# Nanobody design against an IraD/Gp25-like domain-containing protein

Target, an IraD/Gp25-like domain-containing protein: MMGVNAENGKSLSGRAHLRQSIRDILTTPLGSRVLRRDYGSRLPRLVDAPLNHETQIEFYAATAEALAKWEPRFRLEKVQVDRSGSGRIVLELTGVYLPDGKPIHMDGILG

Starting nanobody, numbered sequentially along the chain: EVQLLESGGGLVQPGGSLRLSCAASGRNFVVFNMAWFRQAPGKERELVSEITLRGITYYADSVKGRFTISRDNSKNTLYLQMNSLKPEDTAVYYCNALIYPDGKLTRYWGQGTLVTVSS

Co-folded model of the target and the binder:
């Protein structure tokens, strides 16, 4: 775990670690880790799919499932999927870092 | 607009059981993860259990083996079976869910239902 910040018992790198963990979970293909084959998400397999109503549901389900399973410090509040200028799928996330109750926003994931 | 309505709370003796329900209602929505949170007097709201659309479940350590989360996707209804209740389980229990109504996924919250465990 992270080192301890003297003011609040939490590391200032704690939110940075959360951001890295979330990116790692969402961008790691299922089955790609030898010691944790279920670690990761289905998102890497979906990045080339067209963006429409049906695939949005798949993106949202994959995101919500992976984060609920692997990142209990984060409460997911909002997800939005878009297509970048390169044509790649990108996710925008908003949620709460539970140890300090403060909001966190992340974008550019997958793309 | 999508609404979440909890029911099933009440007063129960230690060792007793309760079953909470939470129904999602509205138009043109898909429900993904559903969860129960609880807030005891003077404490912060805490996650009790969560269930994904595909049925993967998660439990806080304090309730494992005693509580069972489930859902009925045909009714968009979430359940929490609470067995072997303790005074420490006394709290307002809140249903919430990640719901897709308008092109993005957003978390919605119910109003809560009170569970009191005392002799």
């Amino acid at each position: 775990m992270m080192g301890v910040n003297a003011e609040n018992g939490k590391s200032l790198s704690g939110r940075a670690h959360l951001r890295q963990s979330i990116r790692d979970i969402l961008t790691t293909p299922l089955g790609s880790r030898v010691l944790r084959r279920d670690y990761g998400s289905r998102l890497p397999r979906l990045v080339d799919a067209p963006l429409n109503h049906e695939t949005q549901i798949e993106f949202y389900a994959a995101t919500a499932e992976a984060l609920a399973k692997w990142e209990p410090r984060f409460r997911l509040e909002k997800v939005q999927v878009d297509r970048s200028g390169s044509g790649r799928i990108v996710l925008e996330l908003t949620g709460v870092y539970l140890p300090d109750g403060k909001p966190i926003h992340m974008d550019g994931i997958l793309g | 607009e999508v609404q979440l309505l909890e029911s099933g709370g009440g007063l129960v003796q230690p060792g007793g059981s309760l079953r909470l329900s939470c129904a999602a209602s509205g138009r043109n929505f898909v429900v993904f993860n559903m969860a129960w949170f609880r807030q005891a007097p003077g404490k912060e709201r805490e996650l009790v259990s969560e269930i994904t659309l595909r049925g993967i479940t998660y439990y806080a350590d304090s309730v494992k083996g005693r509580f069972t989360i489930s859902r009925d996707n045909s009714k968009n209804t979430l359940y929490l079976q609470m067995n072997s209740l303790k005074p420490e389980d006394t709290a307002v229990y809140y249903c919430n869910a990640l719901i897709y109504p308008d092109g993005k996924l957003t978390r919605y919250w119910g109003q809560g239902t009170l569970v009191t465990v005392s002799s």

All structures and binding outcomes here are computed predictions, with no affinity measurements behind them.

## CDR3 and position 58 in CDR2

The first step is L98I in the binder's CDR3, and the prediction classes it as affinity-reducing. L98 rests against L76 in a target strand, while the isoleucine variant cannot be placed reliably on the target. Both residues are hydrophobic, so shape probably matters: isoleucine branches closer to the backbone. L98 stays.

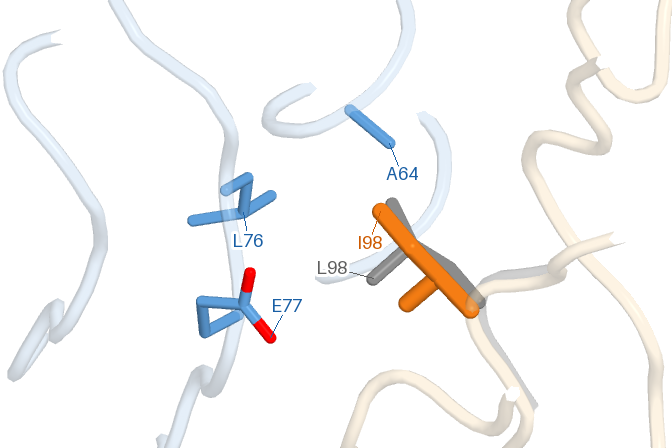
L98I near target A64, L76 and E77, with the old side chain gray, the new one orange and target residues blue. Dashes in these pictures mark polar contacts in a single prediction; a bond that most other predictions lack is treated as absent in the text.

With Y58D in CDR2, the binder should bind less tightly than the running best, which is still the starting design. Y58 only grazes the target's helical A68, yet aspartate leaves the binding mode uncertain. A carboxylate may be costly to shield from water beside this small nonpolar residue. The change is dropped.

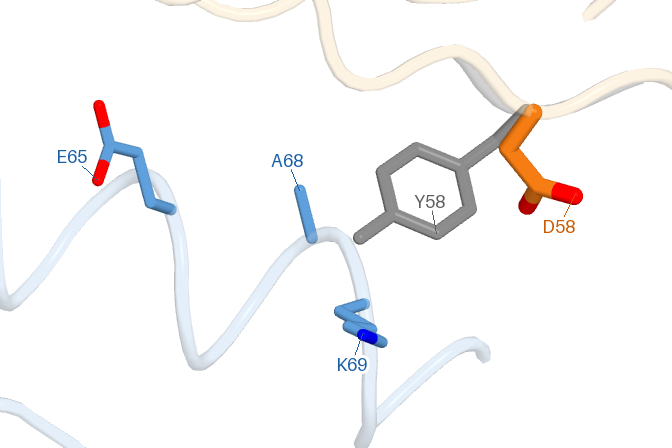
Y58D with target E65, A68 and K69.

With K104S in CDR3, predicted binding rises. K104 lies against target Q80, with its positive charge close to target K78. Serine contacts both without that repulsion, which plausibly explains the gain. It comes even though binder Y100 loses a hydrogen bond to target H53 and binder T106 loses its packing against K78. S104 is carried forward.

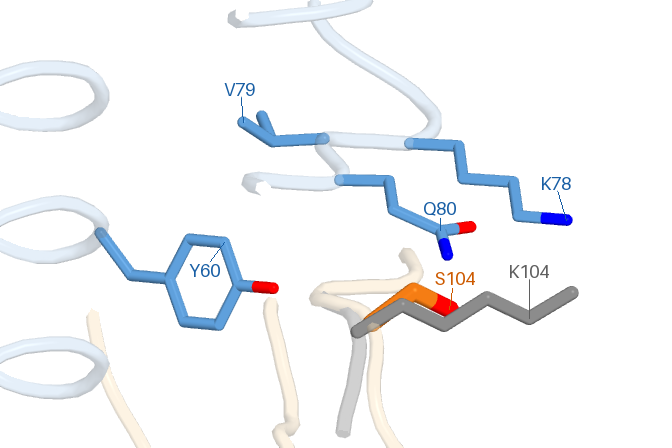
K104S with target Y60, K78, V79 and Q80.

Next comes Y58F, predicted to enhance affinity. In the running best, the tyrosine just brushes target P72, whereas phenylalanine settles against target A68 and K69. Removing the hydroxyl likely suits a surface offering an alanine methyl and the hydrocarbon stem of a lysine. F58 is kept.

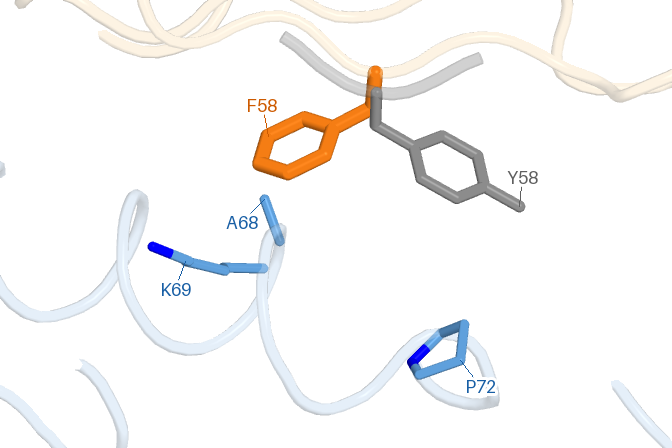
Y58F with target A68, K69 and P72.

## The helical face and the base of CDR3

The I56T/F58Y/Y100F binder, changed in CDR2 and CDR3, should bind about as well as the running best. Where I56 simply leans on target E65, threonine hydrogen-bonds to it and touches target K69. Y58 leaves A68 and K69 for the target's P72. F100 gives up tyrosine's hydrogen bond to target Q56 but extends its packing from Q56 and Y60 to H53 and I57.

Nearby, binder T52 gains a hydrogen bond to E65, binder R54 trades its E65 salt bridge for packing, and the backbone of binder G103 switches a hydrogen bond from target Q80 to Q56. Gains and losses may cancel, and none of the three changes is kept.

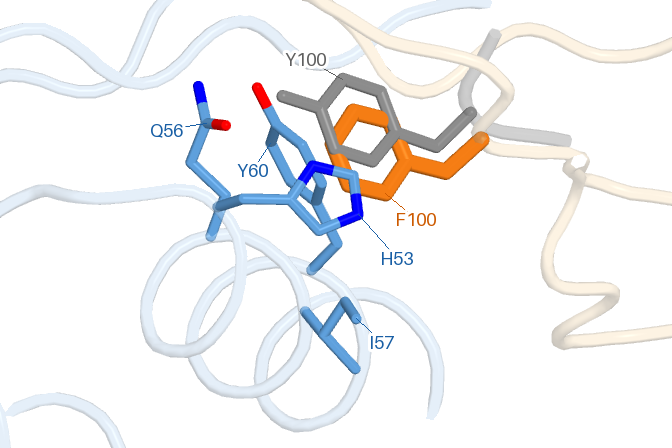
Y100F with target H53, Q56, I57 and Y60.

With F58V, predicted binding stays level. Valine only just reaches target A68 and K69, so the ring's fuller contact seems dispensable. Given the tyrosine and aspartate results, nonpolar character appears to matter more here than size. F58 remains.

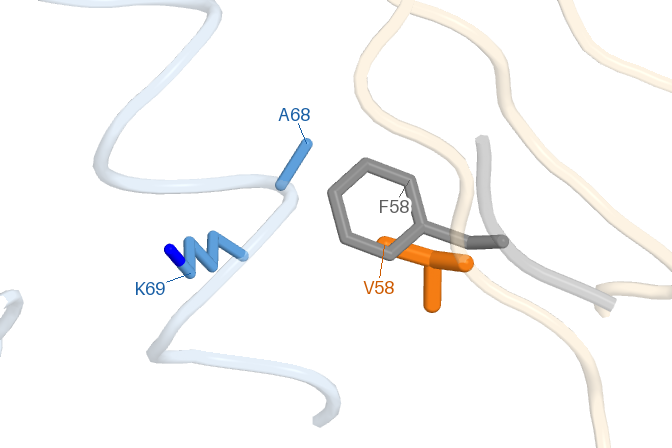
F58V with target A68 and K69.

For L98P/Y100F/D102G, all in CDR3, the prediction is a large loss of affinity. Beforehand, L98 contacts target L76, Y100 meets target Q56 and Y60, and D102 has no consistent partner. Afterwards, no dependable complex emerges. Proline restricts the backbone and glycine loosens it, so either could disturb the loop, but their effects cannot be separated. All three are dropped.

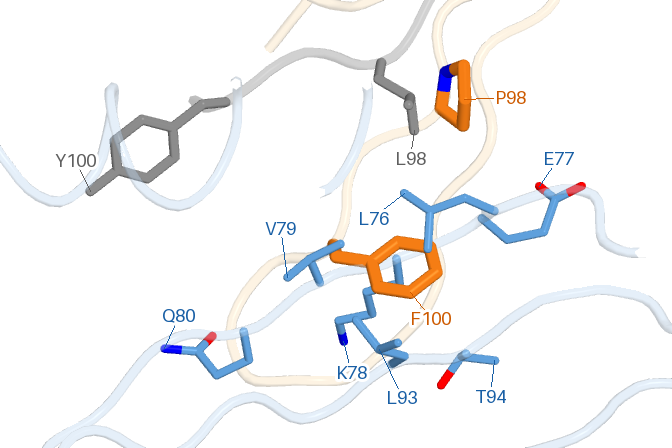
Y100F and L98P, overlaid on the earlier design's pose, with target L76, E77, K78, V79, Q80, L93 and T94.

L98Q on its own should bind far more weakly than the running best. A polar amide replaces the hydrocarbon facing target L76, and again the binder finds no convincing placement. Together with L98I, this suggests the site needs both leucine's hydrophobicity and its shape. L98 stays.

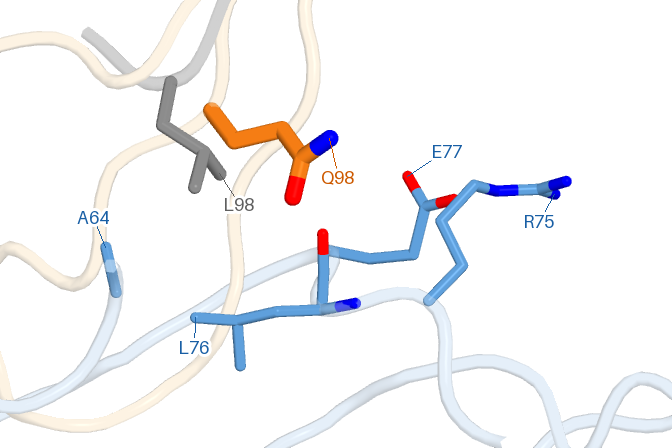
L98Q, overlaid on the earlier design's pose, with target A64, R75, L76 and E77.

## CDR1 and the CDR3 loop

With F32I in CDR1, computed binding goes up. F32 spans I57, Y60 and A61 on the target helix, while isoleucine keeps only A61. The contacts don't explain the gain, though a smaller side chain might let the surrounding loops sit more comfortably. I32 joins the running best.

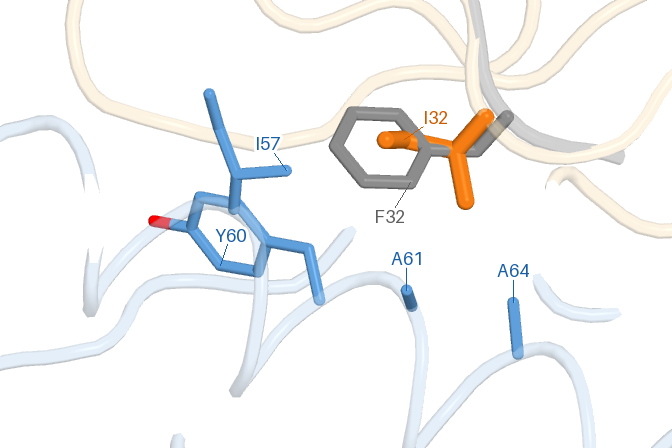
F32I with target I57, Y60, A61 and A64.

I56T/Y100F/P101K comes out as affinity-enhancing in the prediction. T56 again replaces nonpolar contact with a hydrogen bond to target E65. F100 retains tyrosine's packing against target H53, Q56, I57 and Y60 without the Q56 hydrogen bond. Position 101 has no lasting target contact as either proline or lysine. Binder R54 also gains contact with target R42, and binder S104 eases away from target Q80.

The first two changes were neutral in combination with F58Y, so that reversion may have masked a benefit. However, K101 and I32 are also new since then, and no single change can take the credit. All three are carried forward.

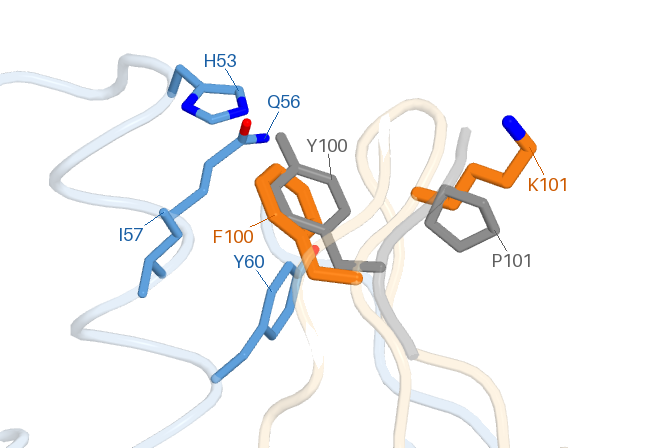
Y100F and P101K with target H53, Q56, I57 and Y60.

The I32F/G103P/R107G binder is expected to bind much less tightly than the running best. Before these changes, I32 touches target A61 and the G103 backbone hydrogen-bonds to target Y60 and Q80. R107, in CDR3, lies along target R75 and E77, hydrogen-bonds to the backbone of target L76 and pairs backbone to backbone with E77.

The variant has no trustworthy docked arrangement. Proline removes a backbone NH, glycine removes arginine's whole side chain, and I32F undoes an earlier gain, so all could contribute. None is kept.

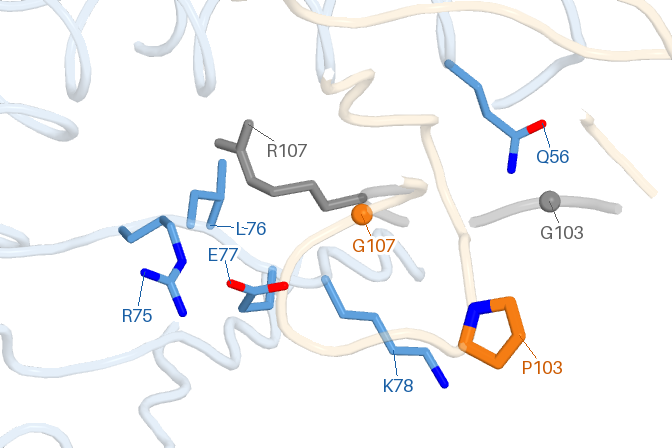
R107G and G103P, overlaid on the earlier design's pose, with target Q56, R75, L76, E77 and K78.

With G103D alone, modelled binding holds steady. The backbone hydrogen bond to target Y60 survives and the one to target Q80 goes. Apparently this position can accept a side chain, and the Q80 bond is expendable. G103 stays.

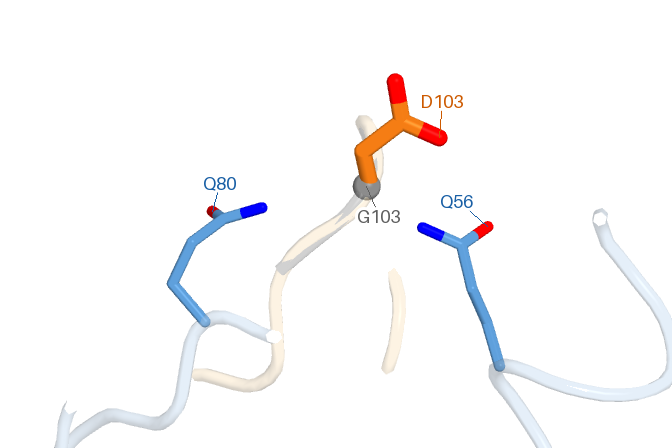
G103D with target Q56 and Q80.

## Around target E65, I57 and the strand edge

T52S/F58Y/S104K is predicted to reduce affinity. In CDR2, S52 keeps threonine's contact with target E65 and adds a hydrogen bond, while Y58 again moves from target A68 and K69 to P72. K104, like serine, only skims the target around V79 and Q80. Binder E50 gains contact with A68 and binder T56 with E65 and K69, while binder G103 loses its Q80 bond.

The set reverses two individually favorable changes, which probably outweighs the added contacts and leaves T52S itself unresolved. It is dropped.

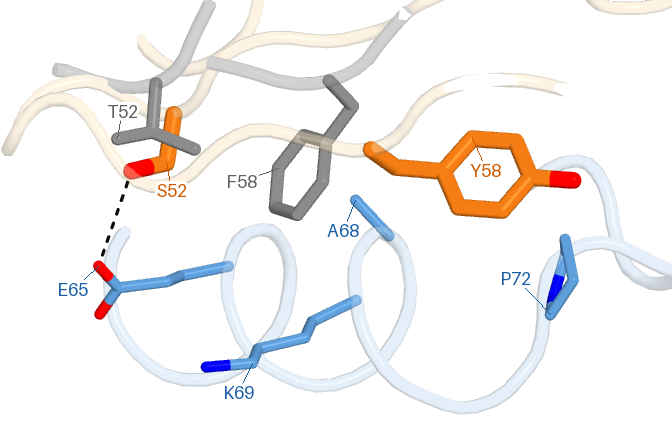
F58Y and T52S with target E65, A68, K69 and P72.

With V30I in CDR1, the binder should match the running best in affinity. The extra carbon turns a glancing touch on target I57 into proper packing, but this seems too small an addition to matter. V30 remains.

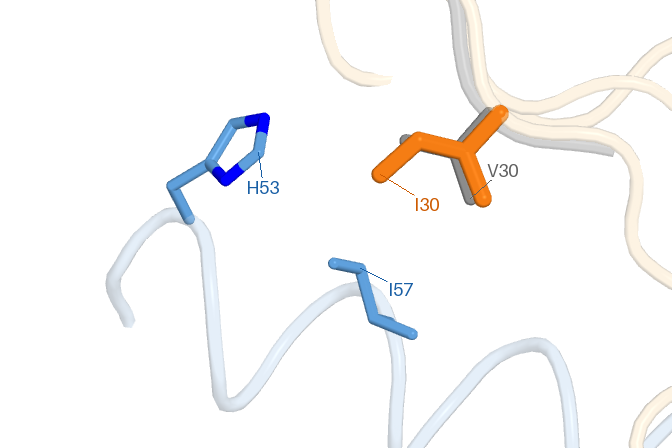
V30I with target H53 and I57.

With T106R in CDR3, predicted binding is essentially unchanged. Threonine sits just within reach of target E77 and K78. Arginine lies against K78 but brings a like charge close to it, so packing and repulsion may offset each other. T106 stays.

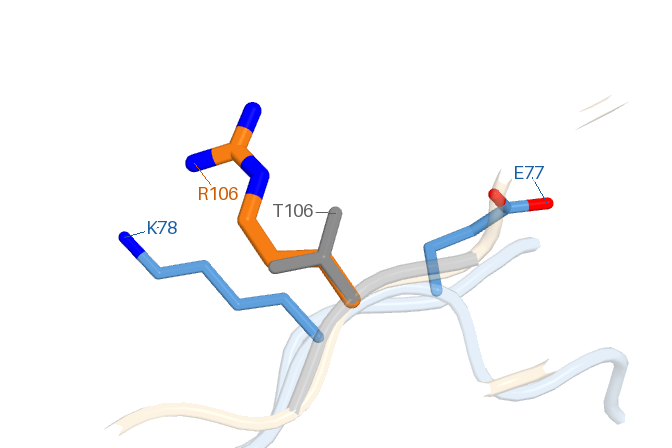
T106R with target E77 and K78.

The computed verdict on T52H/T56D/S104A is reduced affinity. H52 still contacts target E65, but D56 loses threonine's hydrogen bond to it and finds no stable partner. A104, like serine, makes only faint contact. Binder N33 also loses target A64, binder F58 loses target A68, and binder G103 loses its Q80 bond.

Aspartate facing glutamate is a plausible cause, although the bulkier histidine could also push CDR2 away. Nothing is carried forward.

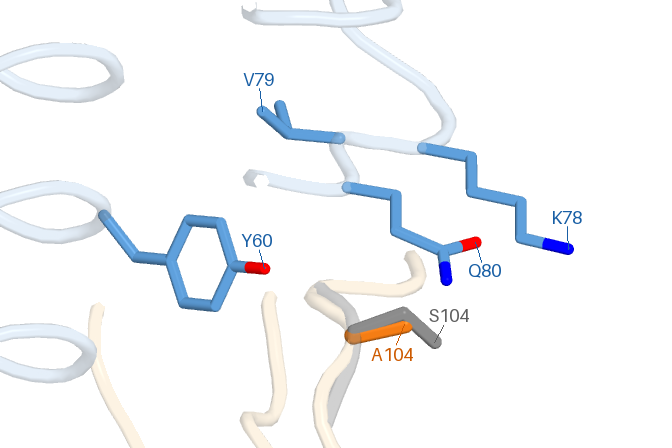
S104A with target Y60, K78, V79 and Q80.

R107Y should bind far less tightly than the running best. Arginine engages target R75, L76 and E77 despite sharing R75's charge, whereas tyrosine yields no reliable complex. A rigid ring probably cannot reproduce arginine's flexible reach and hydrogen-bond donors along this strand. R107 stays.

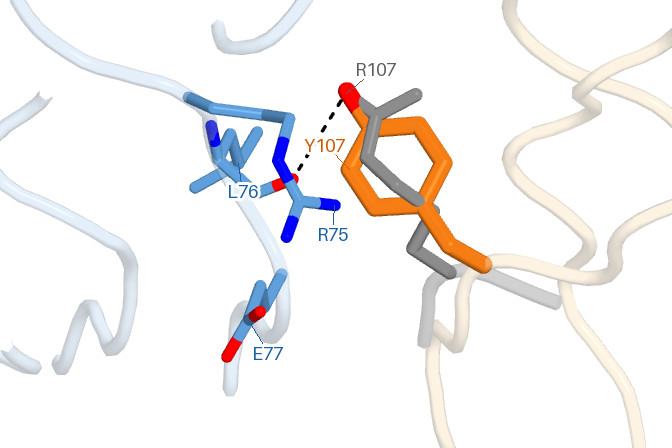
R107Y with target R75, L76 and E77.

With S104W, predicted binding stays about level. Tryptophan replaces serine's light touch with packing against target K78 and Q80 and a hydrogen bond to Q80. Binder T106 regains contact with K78, while binder G103 loses its Q80 bond. Since small and large neutral residues fare alike, the earlier gain here probably came from removing lysine's charge. S104 is retained.

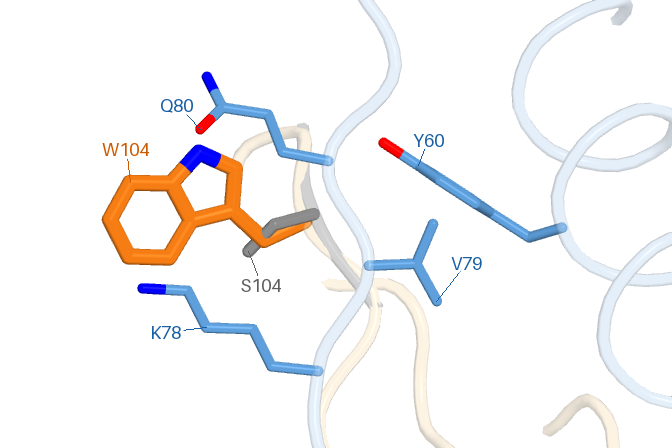
S104W with target Y60, K78, V79 and Q80.

## What this target wants

The best design carries F32I/I56T/Y58F/Y100F/P101K/K104S. It has a confidently modelled interface and is predicted to bind far better than the start.

Final nanobody: EVQLLESGGGLVQPGGSLRLSCAASGRNFVVINMAWFRQAPGKERELVSEITLRGTTFYADSVKGRFTISRDNSKNTLYLQMNSLKPEDTAVYYCNALIFKDGSLTRYWGQGTLVTVSS

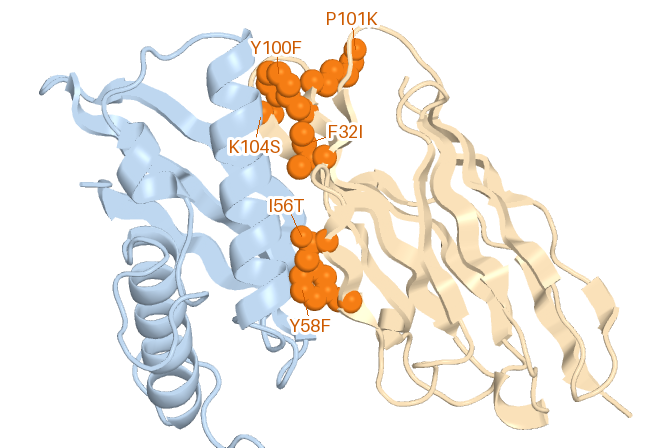
The whole final complex, with the target pale blue, the binder pale orange and side chains that differ from the start as orange spheres.

Along the target's R75–V79 strand, the predictions favor keeping binder L98 against L76 and binder R107 along R75–E77, as every variant altering either fares worse. Binder L105 pairs its backbone with target V79, and framework residues F37 and W109 contact target R75, though these three are untested.

On the helical face, the predictions favor isoleucine over phenylalanine at binder position 32, opposite A61, and a nonpolar residue at 58, opposite A68 and K69. The best design also has an aromatic ring at 100 across target H53, Q56, I57 and Y60, and a threonine at 56 hydrogen-bonding to target E65, though their support comes only from combined changes.

At binder position 104, beside target K78, the predictions favor a neutral side chain, small or large. They argue against lysine there, tyrosine or aspartate at 58 and, less certainly, aspartate at 56 or proline at 98 or 103. Extra contact at 30, 104 or 106 brings no clear predicted gain.